# Swapping side chains on a minibinder for an SCP2 domain

Our target was the SCP2 sterol-binding domain-containing protein from a Thermoleophilia bacterium.

Target sequence: MAETATVVAVFKDMEGKFKADKAAGIDATFQFDITGDGGGQWNAKIENGEATFSEGAAEAPTVTITALDEDWVNIVNGQLNPQMAFMTGKIKVKGDIGLATKLGTLFL

Starting binder, 94 residues: DQPERDVERNLAAMNFEELAFSVKAAKDFLAMLFQRDPELARLNRELSREFDAVIAGAQGGSEADKEALRSIFRQMFRLFREWQRREREAALRQ

The predicted pose of the binder on its target:
């Protein structure tokens, strides 16, 4: 299990890694529901080539990604490929699957 | 080896409804990944038709229905691994 501070740090890392040049034409909200003792809820709203990260649940997310805290840490740290994580069941996706496929390009 | 074992563990743990959702989600995910690979896209569509047939003929989630869904997912996973291999080779040539 990851600690909450560790999951917070990986979301700050994702914010710093956001690739604005890859976000052209995207107007969407990613919801991240992280389970486990270190988990919580975060969202990233992409608009006008910028991403705004907030803690908590978005009202109408375009896509929701659910993962266990330690799996999520491994994904963001590059220890676990996000597409492989999806195919092995370590990420669950609800909503816009096409947007979900861009997770790595946009934030990792 | 480890990813294949993770898939088998996940498939074994799921009931019929979970298997159906997993195959459907994999189908949609792979359709997006394979947009520029007509061969893999065609194979995914064939597996998608098999999935639809299993769902249409399902008898309340029998063991046979569940094993059919597991078999389809395994085939989808093999397509995903082949796609990864092709992407890795393409990246090395750039």
């Amino acid at each position: 299990m990851a600690e909450t501070a560790t999951v917070v740090a990986v979301f700050k890392d994702m914010e710093g890694k956001f690739k604005a040049d890859k976000a052209a034409g995207i107007d969407a909200t990613f919801q991240f529901d992280i389970t486990g003792d270190g988990g919580g809820q975060w969202n990233a709203k992409i608009e006008n080539g910028e991403a705004t990260f907030s803690e908590g649940a978005a009202e109408a997310p375009t896509v929701t990604i659910t993962a266990l805290d330690e799996d999520w840490v491994n994904i963001v740290n590059g220890q676990l490929n996000p597409q492989m994580a999806f195919m092995t069941g370590k990420i669950k996706v609800k909503g816009d699957i096409g947007l979900a496929t861009k997770l790595g390009t946009l934030f990792l | 080896d480890q990813p294949e074992r993770d898939v088998e563990r996940n498939l074994a743990a799921m009931n019929f409804e979970e298997l159906a959702f997993s195959v459907k989600a994999a189908k949609d995910f792979l359709a997006m990944l394979f947009q520029r690979d007509p061969e893999l896209a065609r194979l995914n569509r064939e597996l998608s038709r098999e999935f639809d047939a299993v769902i249409a003929g399902a008898q309340g989630g029998s063991e046979a229905d569940k094993e059919a869904l597991r078999s389809i997912f395994r085939q989808m996973f093999r397509l995903f691994r082949e796609w990864q291999r092709r992407e890795r080779e393409a990246a090395l040539r750039q």

The site centered on a helical stretch of the target, Gln83 to Thr88, with a loop, a strand and another helix nearby. The binder faced it with helices 1, 2 and 4. All structures and binding outcomes here were computed, and none was measured. In each trial, a script made swaps in the best design so far, which we will call the template.

## Q84L

We began on binder helix 4, where Gln84 grazed the target's Asn81 and Met84. With leucine, predicted affinity was essentially unchanged, and the template stayed. Leucine also brushed target Gln83, but its contacts were probably too light to matter.

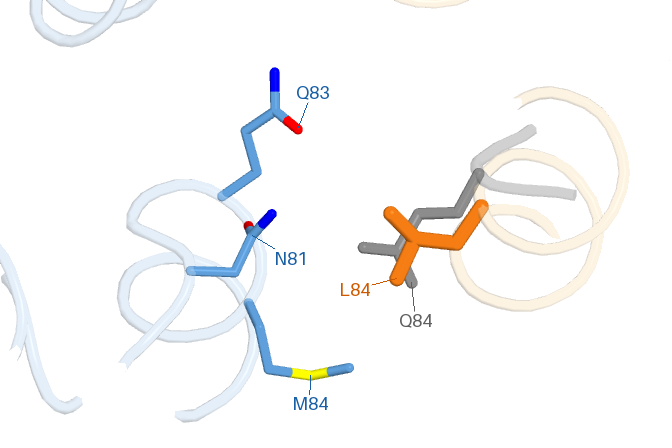
Q84L beside target Asn81, Gln83 and Met84, with the old side chain gray, the new one orange and the target's residues blue. These views use one predicted model apiece and draw its polar contacts as dashes; only those that persist from model to model count as bonds in the text.

## D28G/M32D

On helix 2, Asp28 rested against target Ile97, and Met32 against target Gly98 and Thr101. This pair ranked worse. Asp32 hydrogen-bonded to Thr101, while Gly28 hardly reached Ile97. One hydrogen bond may not have repaid the lost packing, and glycine tends to loosen helices.

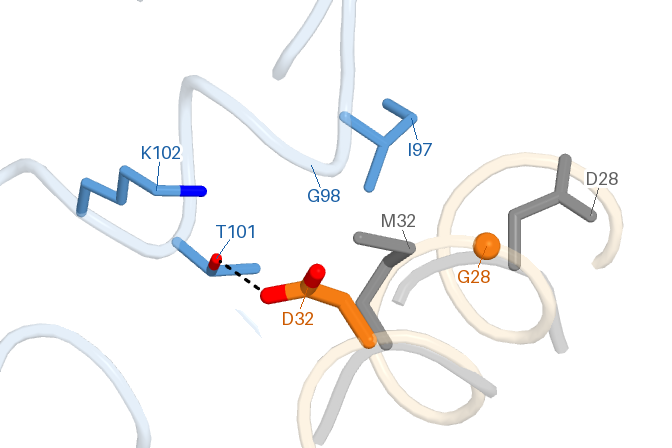
D28G/M32D near target Ile97, Gly98, Thr101 and Lys102.

## F77M/R81Y

The binder's Phe77 lay against target Met84 and Met87, and its Arg81 against Met84. Predicted affinity fell sharply, and the variant could not be placed reliably. Losing the ring at 77 was a plausible cause, though this trial did not separate the swaps.

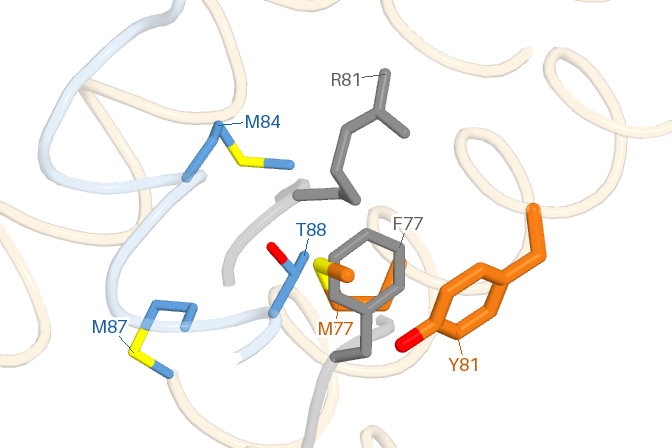
F77M/R81Y with target Met84, Met87 and Thr88.

## F29V/F80S

Binder Phe29 contacted target Gln83, Phe86, Met87, Ile97 and Thr101, while binder Phe80 covered Gln83, Met84 and Met87. The swaps were computed to be highly unfavorable, leaving no dependable pose. Such small side chains probably could not cover this largely hydrophobic surface.

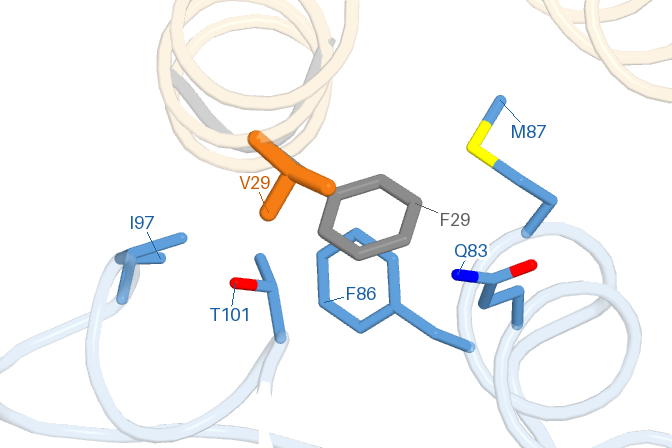
F29V, overlaid on the template's pose, among target Gln83, Phe86, Met87, Ile97 and Thr101.

## Q35E/A64G/R86K/E87Q

Now consider binder residues with no consistent target contact: Gln35 in a loop, and Ala64, Arg86 and Glu87 on helix 4. The variant ranked far worse. The replacements made no lasting contact either, yet binder Phe29, Met32 and Arg81 lost some packing, while binder Phe21 gained target Ile97. The contacts offered no direct explanation.

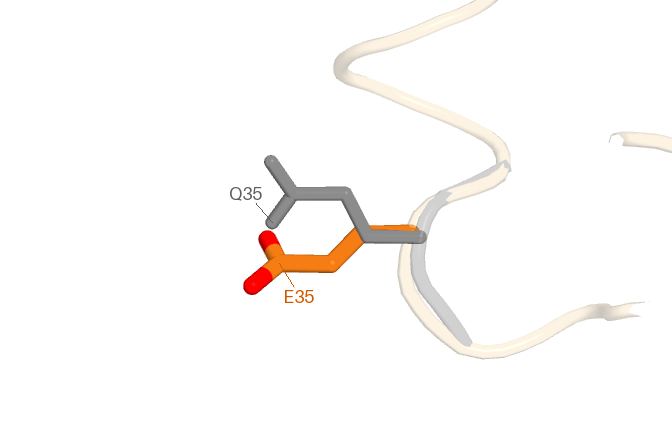
Q35E, with the old binder overlaid on the new pose and no target residue close enough to draw.

## F29Y/L30E/M32R/F73L

Binder Phe29 spanned both target helices, and binder Met32 met Gly98 and Thr101 on the second. Target Met87 touched binder Phe73 and, faintly, Leu30. Predicted affinity dropped steeply, with no trustworthy pose. Adding a hydroxyl and two charges around hydrophobic packing may have been too costly.

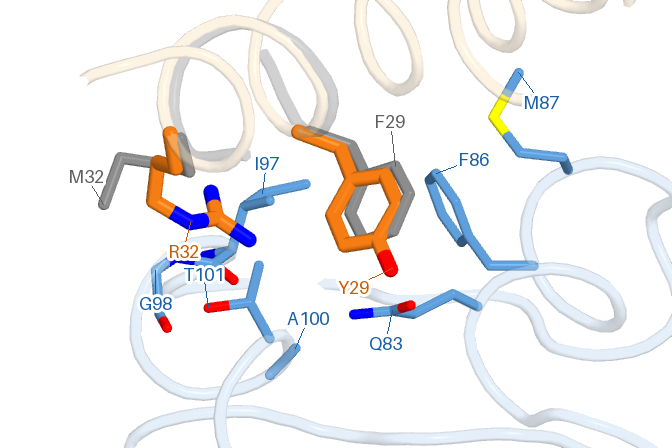
F29Y/M32R, overlaid on the template's pose, near target Phe86, Met87, Ile97 and Thr101.

## D6N/N10S/F29M/F80Y

On helix 1, Asp6 leaned on target Thr88, and Asn10 skimmed target Thr88 and Gly89. Binder Phe29 and Phe80 shared target Gln83 and Met87. This set ranked much worse, and its placement was uncertain. Altering both rings was a likely cause, although no swap was isolated.

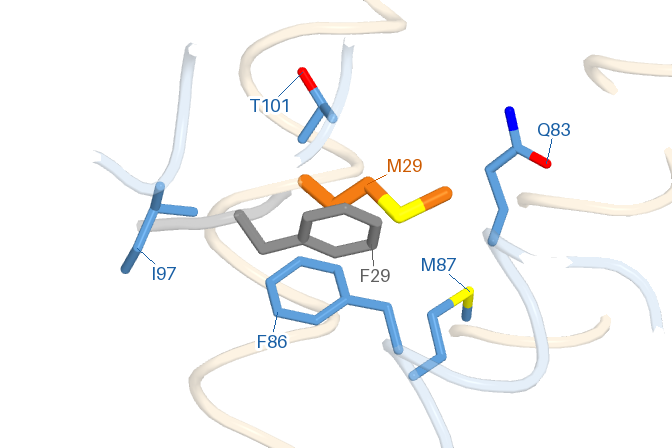
F29M among target Gln83, Phe86, Met87, Ile97 and Thr101.

## A25V/F80H

Binder Ala25 just reached target Phe86 and Ile97, while binder Phe80 sat on target Gln83, Met84 and Met87. The pair was computed to be strongly unfavorable, and no clear pose emerged. Histidine's smaller, polar ring may have suited the methionines poorly, and valine is a weak helix former.

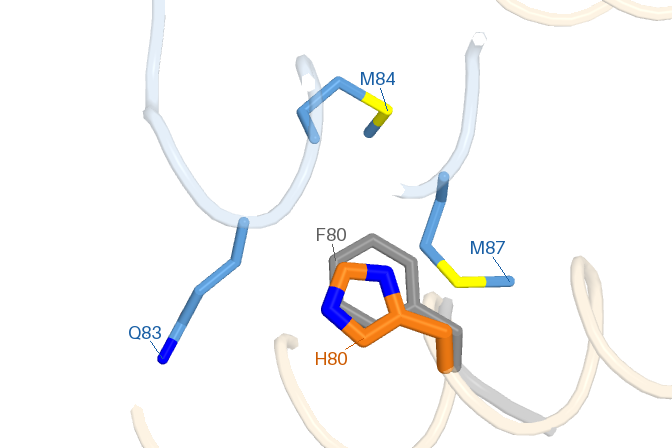
F80H, overlaid on the template's pose, beside target Gln83, Met84 and Met87.

## P3N/F77D

The binder's Pro3 and Phe77 both touched target Met84, and the ring also met target Met87. Predicted affinity fell. The pose shifted, with Asn3 hydrogen-bonding to target Asn81 and Asp77 to target Gln83, and helix 1 moving off Thr88 toward Met84. These polar contacts apparently did not replace the original packing.

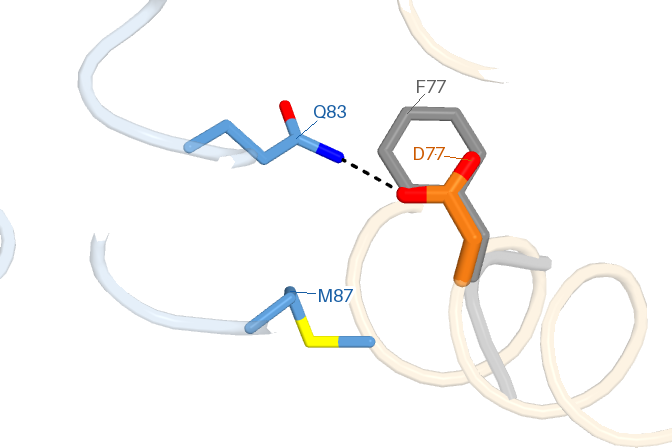
F77D near target Gln83 and Met87, with the old binder overlaid on the new pose.

## F80N

Here only binder Phe80 changed, the ring over target Gln83, Met84 and Met87. The design ranked far worse and had no reliable pose. Losing this ring was thus enough by itself, probably because a small amide could not shield the methionines.

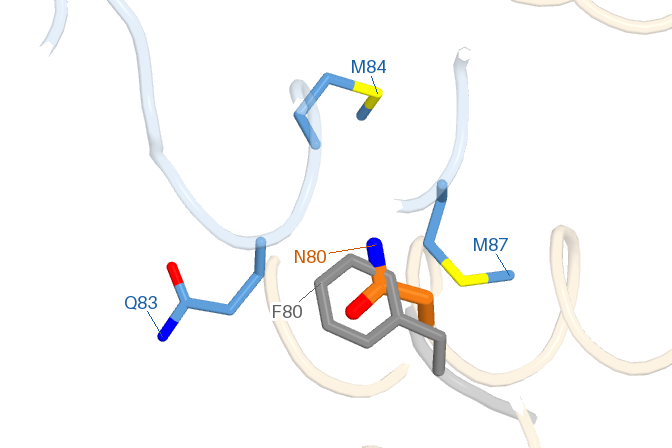
F80N facing target Gln83, Met84 and Met87.

## F77L

Next, leucine replaced binder Phe77 against target Met84 and Met87. Predicted affinity fell heavily, and the binding position became uncertain. Being hydrophobic seemed insufficient here, which suggested a need for phenylalanine's reach or flat face.

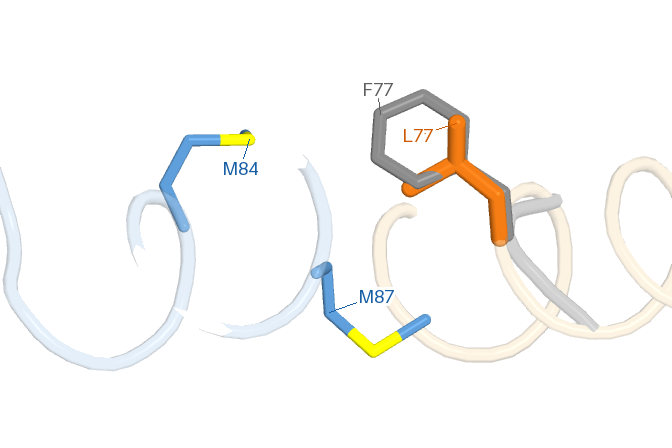
F77L, overlaid on the template's pose, with target Met84 and Met87.

## D28E

Binder Asp28, lying against target Ile97, was lengthened by one methylene group. The variant ranked better and became the template. Glu28 contacted the same residue, so the reason was not obvious. Glutamate's greater preference for helices may have helped.

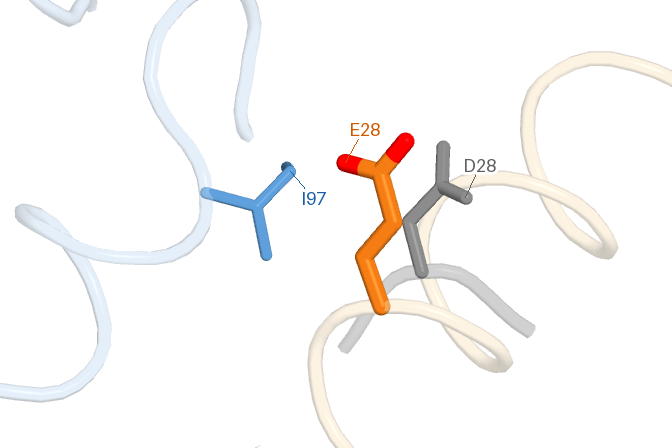
D28E next to target Ile97.

## V7L/M32L

In this template, binder Val7 rested on target Thr88, and binder Met32 on target Thr101. Predicted affinity rose, and both swaps were carried forward. The leucines made only light contacts, Leu7 with target Met87 and Thr88, and Leu32 with target Ile97, Gly98 and Thr101. However, binder Asp6 gained packing against target Lys90, and binder Asn10 and Phe77 against Thr88. The benefit may have come from how the whole binder settled.

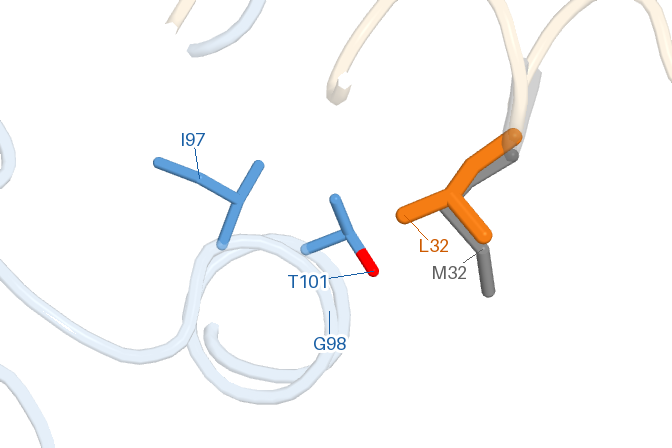
M32L beside target Ile97, Gly98 and Thr101.

## F21W/L30A/L33I/M76F

Binder Phe21 lay against target Lys94. The binder's Leu30 and Met76 grazed target Met87, and its Leu33 grazed target Gln83. The combination was computed to be unfavorable. Trp21 added target Val93 and Phe76 kept a faint contact, but Ala30 and Ile33 lost theirs. Binder Ala26 and Phe77 also gave up some packing, and these losses perhaps outweighed the gain.

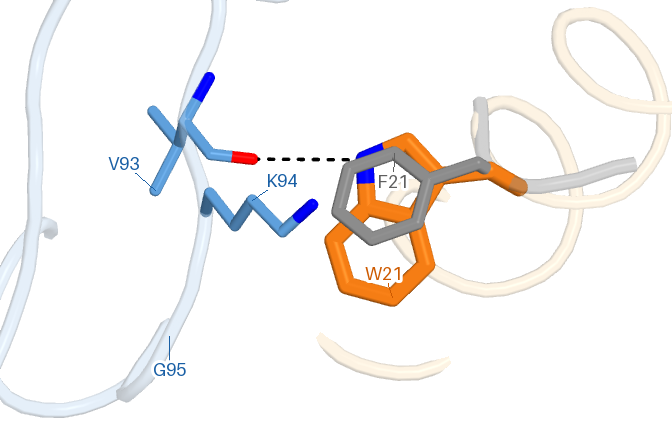
F21W near target Val93, Lys94 and Gly95.

## S22W

Ser22, on binder helix 2, had no regular partner on the target. With tryptophan there, the design ranked far worse. Yet Trp22 hydrogen-bonded to the backbone of target Phe86 and pressed against Phe86, Thr88 and Gly89. Meanwhile, binder Asn10 traded its hydrogen bond to target Lys92 for one to the Thr88 backbone, and binder Ala26 left target Met87. The bulky ring may have fitted poorly among this template's side chains.

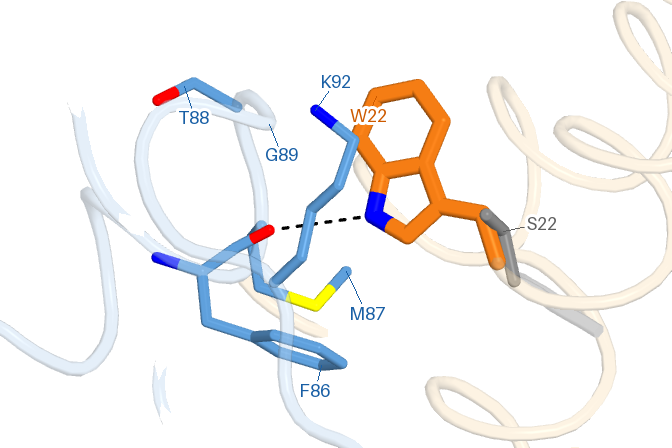
S22W with target Phe86, Met87, Thr88, Gly89 and Lys92.

## A26G/E28D/L30N/L32I

Along helix 2, Ala26 and Glu28 contacted target Met87 and Ile97, respectively. Binder Leu30 brushed Met87, and binder Leu32 brushed target Ile97, Gly98 and Thr101. Predicted affinity plunged, and no convincing pose remained. Each replacement favors helices less than its predecessor, so together they may have destabilized this one.

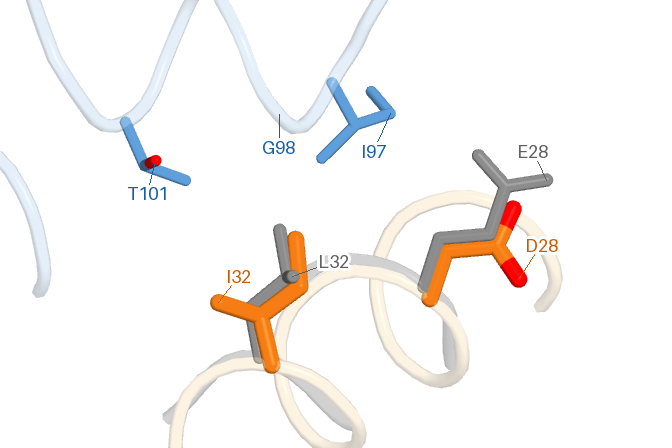
E28D/L32I, overlaid on the template's pose, near target Ile97, Gly98 and Thr101.

## N10D/E28P/L32M/M76F

Binder Asn10 touched target Thr88 and Gly89 and hydrogen-bonded to target Lys92. Binder Glu28 sat on target Ile97, binder Leu32 skimmed that same helix, and binder Met76 grazed target Met87. The set was computed to be very unfavorable, with its pose unresolved. Proline inside helix 2 was the natural suspect, since it interrupts backbone hydrogen bonding, but it was not tested alone.

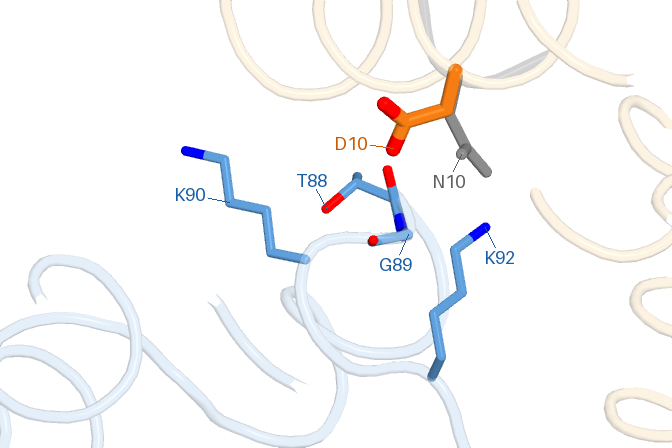
N10D, overlaid on the template's pose, beside target Thr88, Gly89, Lys90 and Lys92.

## L7M/F21N/F29W/R81Q

Binder Leu7 lightly touched target Met87 and Thr88. The binder's Phe21 and Arg81 met target Lys94 and Met84, respectively, and its Phe29 met target Gln83, Phe86, Met87 and Thr101. This variant ranked much worse. Met7 kept the light contacts, Asn21 and Gln81 disengaged, and Trp29 gained target Ile97 but lost Met87. The packing gained with V7L/M32L also disappeared, possibly because the larger ring changed how the binder sat.

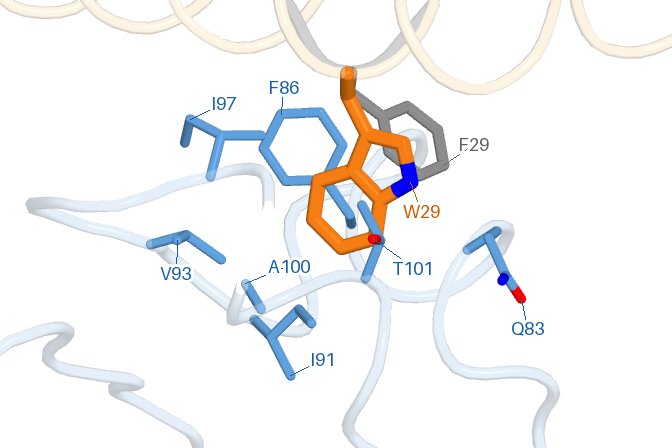
F29W among target Gln83, Phe86, Ile97 and Thr101.

## F21D/S22W/A25S/F73I

On helix 2, Phe21 rested on target Lys94, Ser22 had no stable contact, and Ala25 grazed target Phe86 and Ile97. On helix 4, Phe73 touched target Met87. Predicted affinity rose, and all four swaps entered the template.

Asp21 formed a salt bridge with Lys94, and binder Glu18 gained another with target Lys92. Ser25 lay against Phe86 and hydrogen-bonded to the backbone of target Val93, while Ile73 lost contact. Notice that Trp22 made the same contacts as when it alone ranked far worse. The other three swaps, as a group, therefore reversed that result, perhaps because polar links to the target's strand helped accommodate the ring.

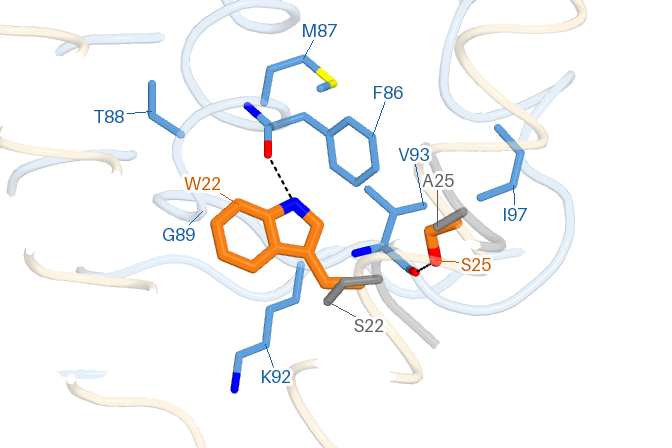
S22W/A25S near target Phe86, Thr88, Gly89, Lys92 and Val93.

## The design with V7L/F21D/S22W/A25S/D28E/M32L/F73I

That last template was the best overall. It ranked far better than the start, and its interface was predicted with confidence.

Final sequence: DQPERDLERNLAAMNFEELADWVKSAKEFLALLFQRDPELARLNRELSREFDAVIAGAQGGSEADKEALRSIIRQMFRLFREWQRREREAALRQ

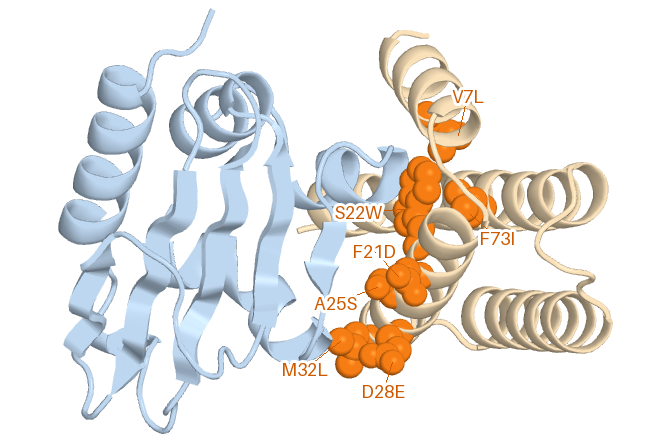
The whole final complex, with the target pale blue, the binder pale orange and side chains that differ from the start as orange spheres.

So what did this target want? The predictions favored phenylalanine at binder positions 29, 77 and 80, gathered around target Met87 and its neighbors. Single swaps supported this at 77 and 80, whereas position 29 changed only in combinations.

Around that core, they favored Glu28 and Leu32 against target Ile97, and Leu7 against target Thr88. The best model paired the acidic binder residues Asp6, Glu18 and Asp21 with target Lys90, Lys92 and Lys94, respectively. It also had binder Asn10, Trp22 and Ser25 hydrogen-bonding to the target's backbone, though the tryptophan was accepted only alongside its companion swaps.

The predictions argued against shrinking the core rings or making them polar. Every combination that put glycine or proline into a helix also ranked worse. Finally, new contacts alone were a poor guide: predicted affinity rose only when the core rings were kept, and even then a swap's effect could depend on the residues around it.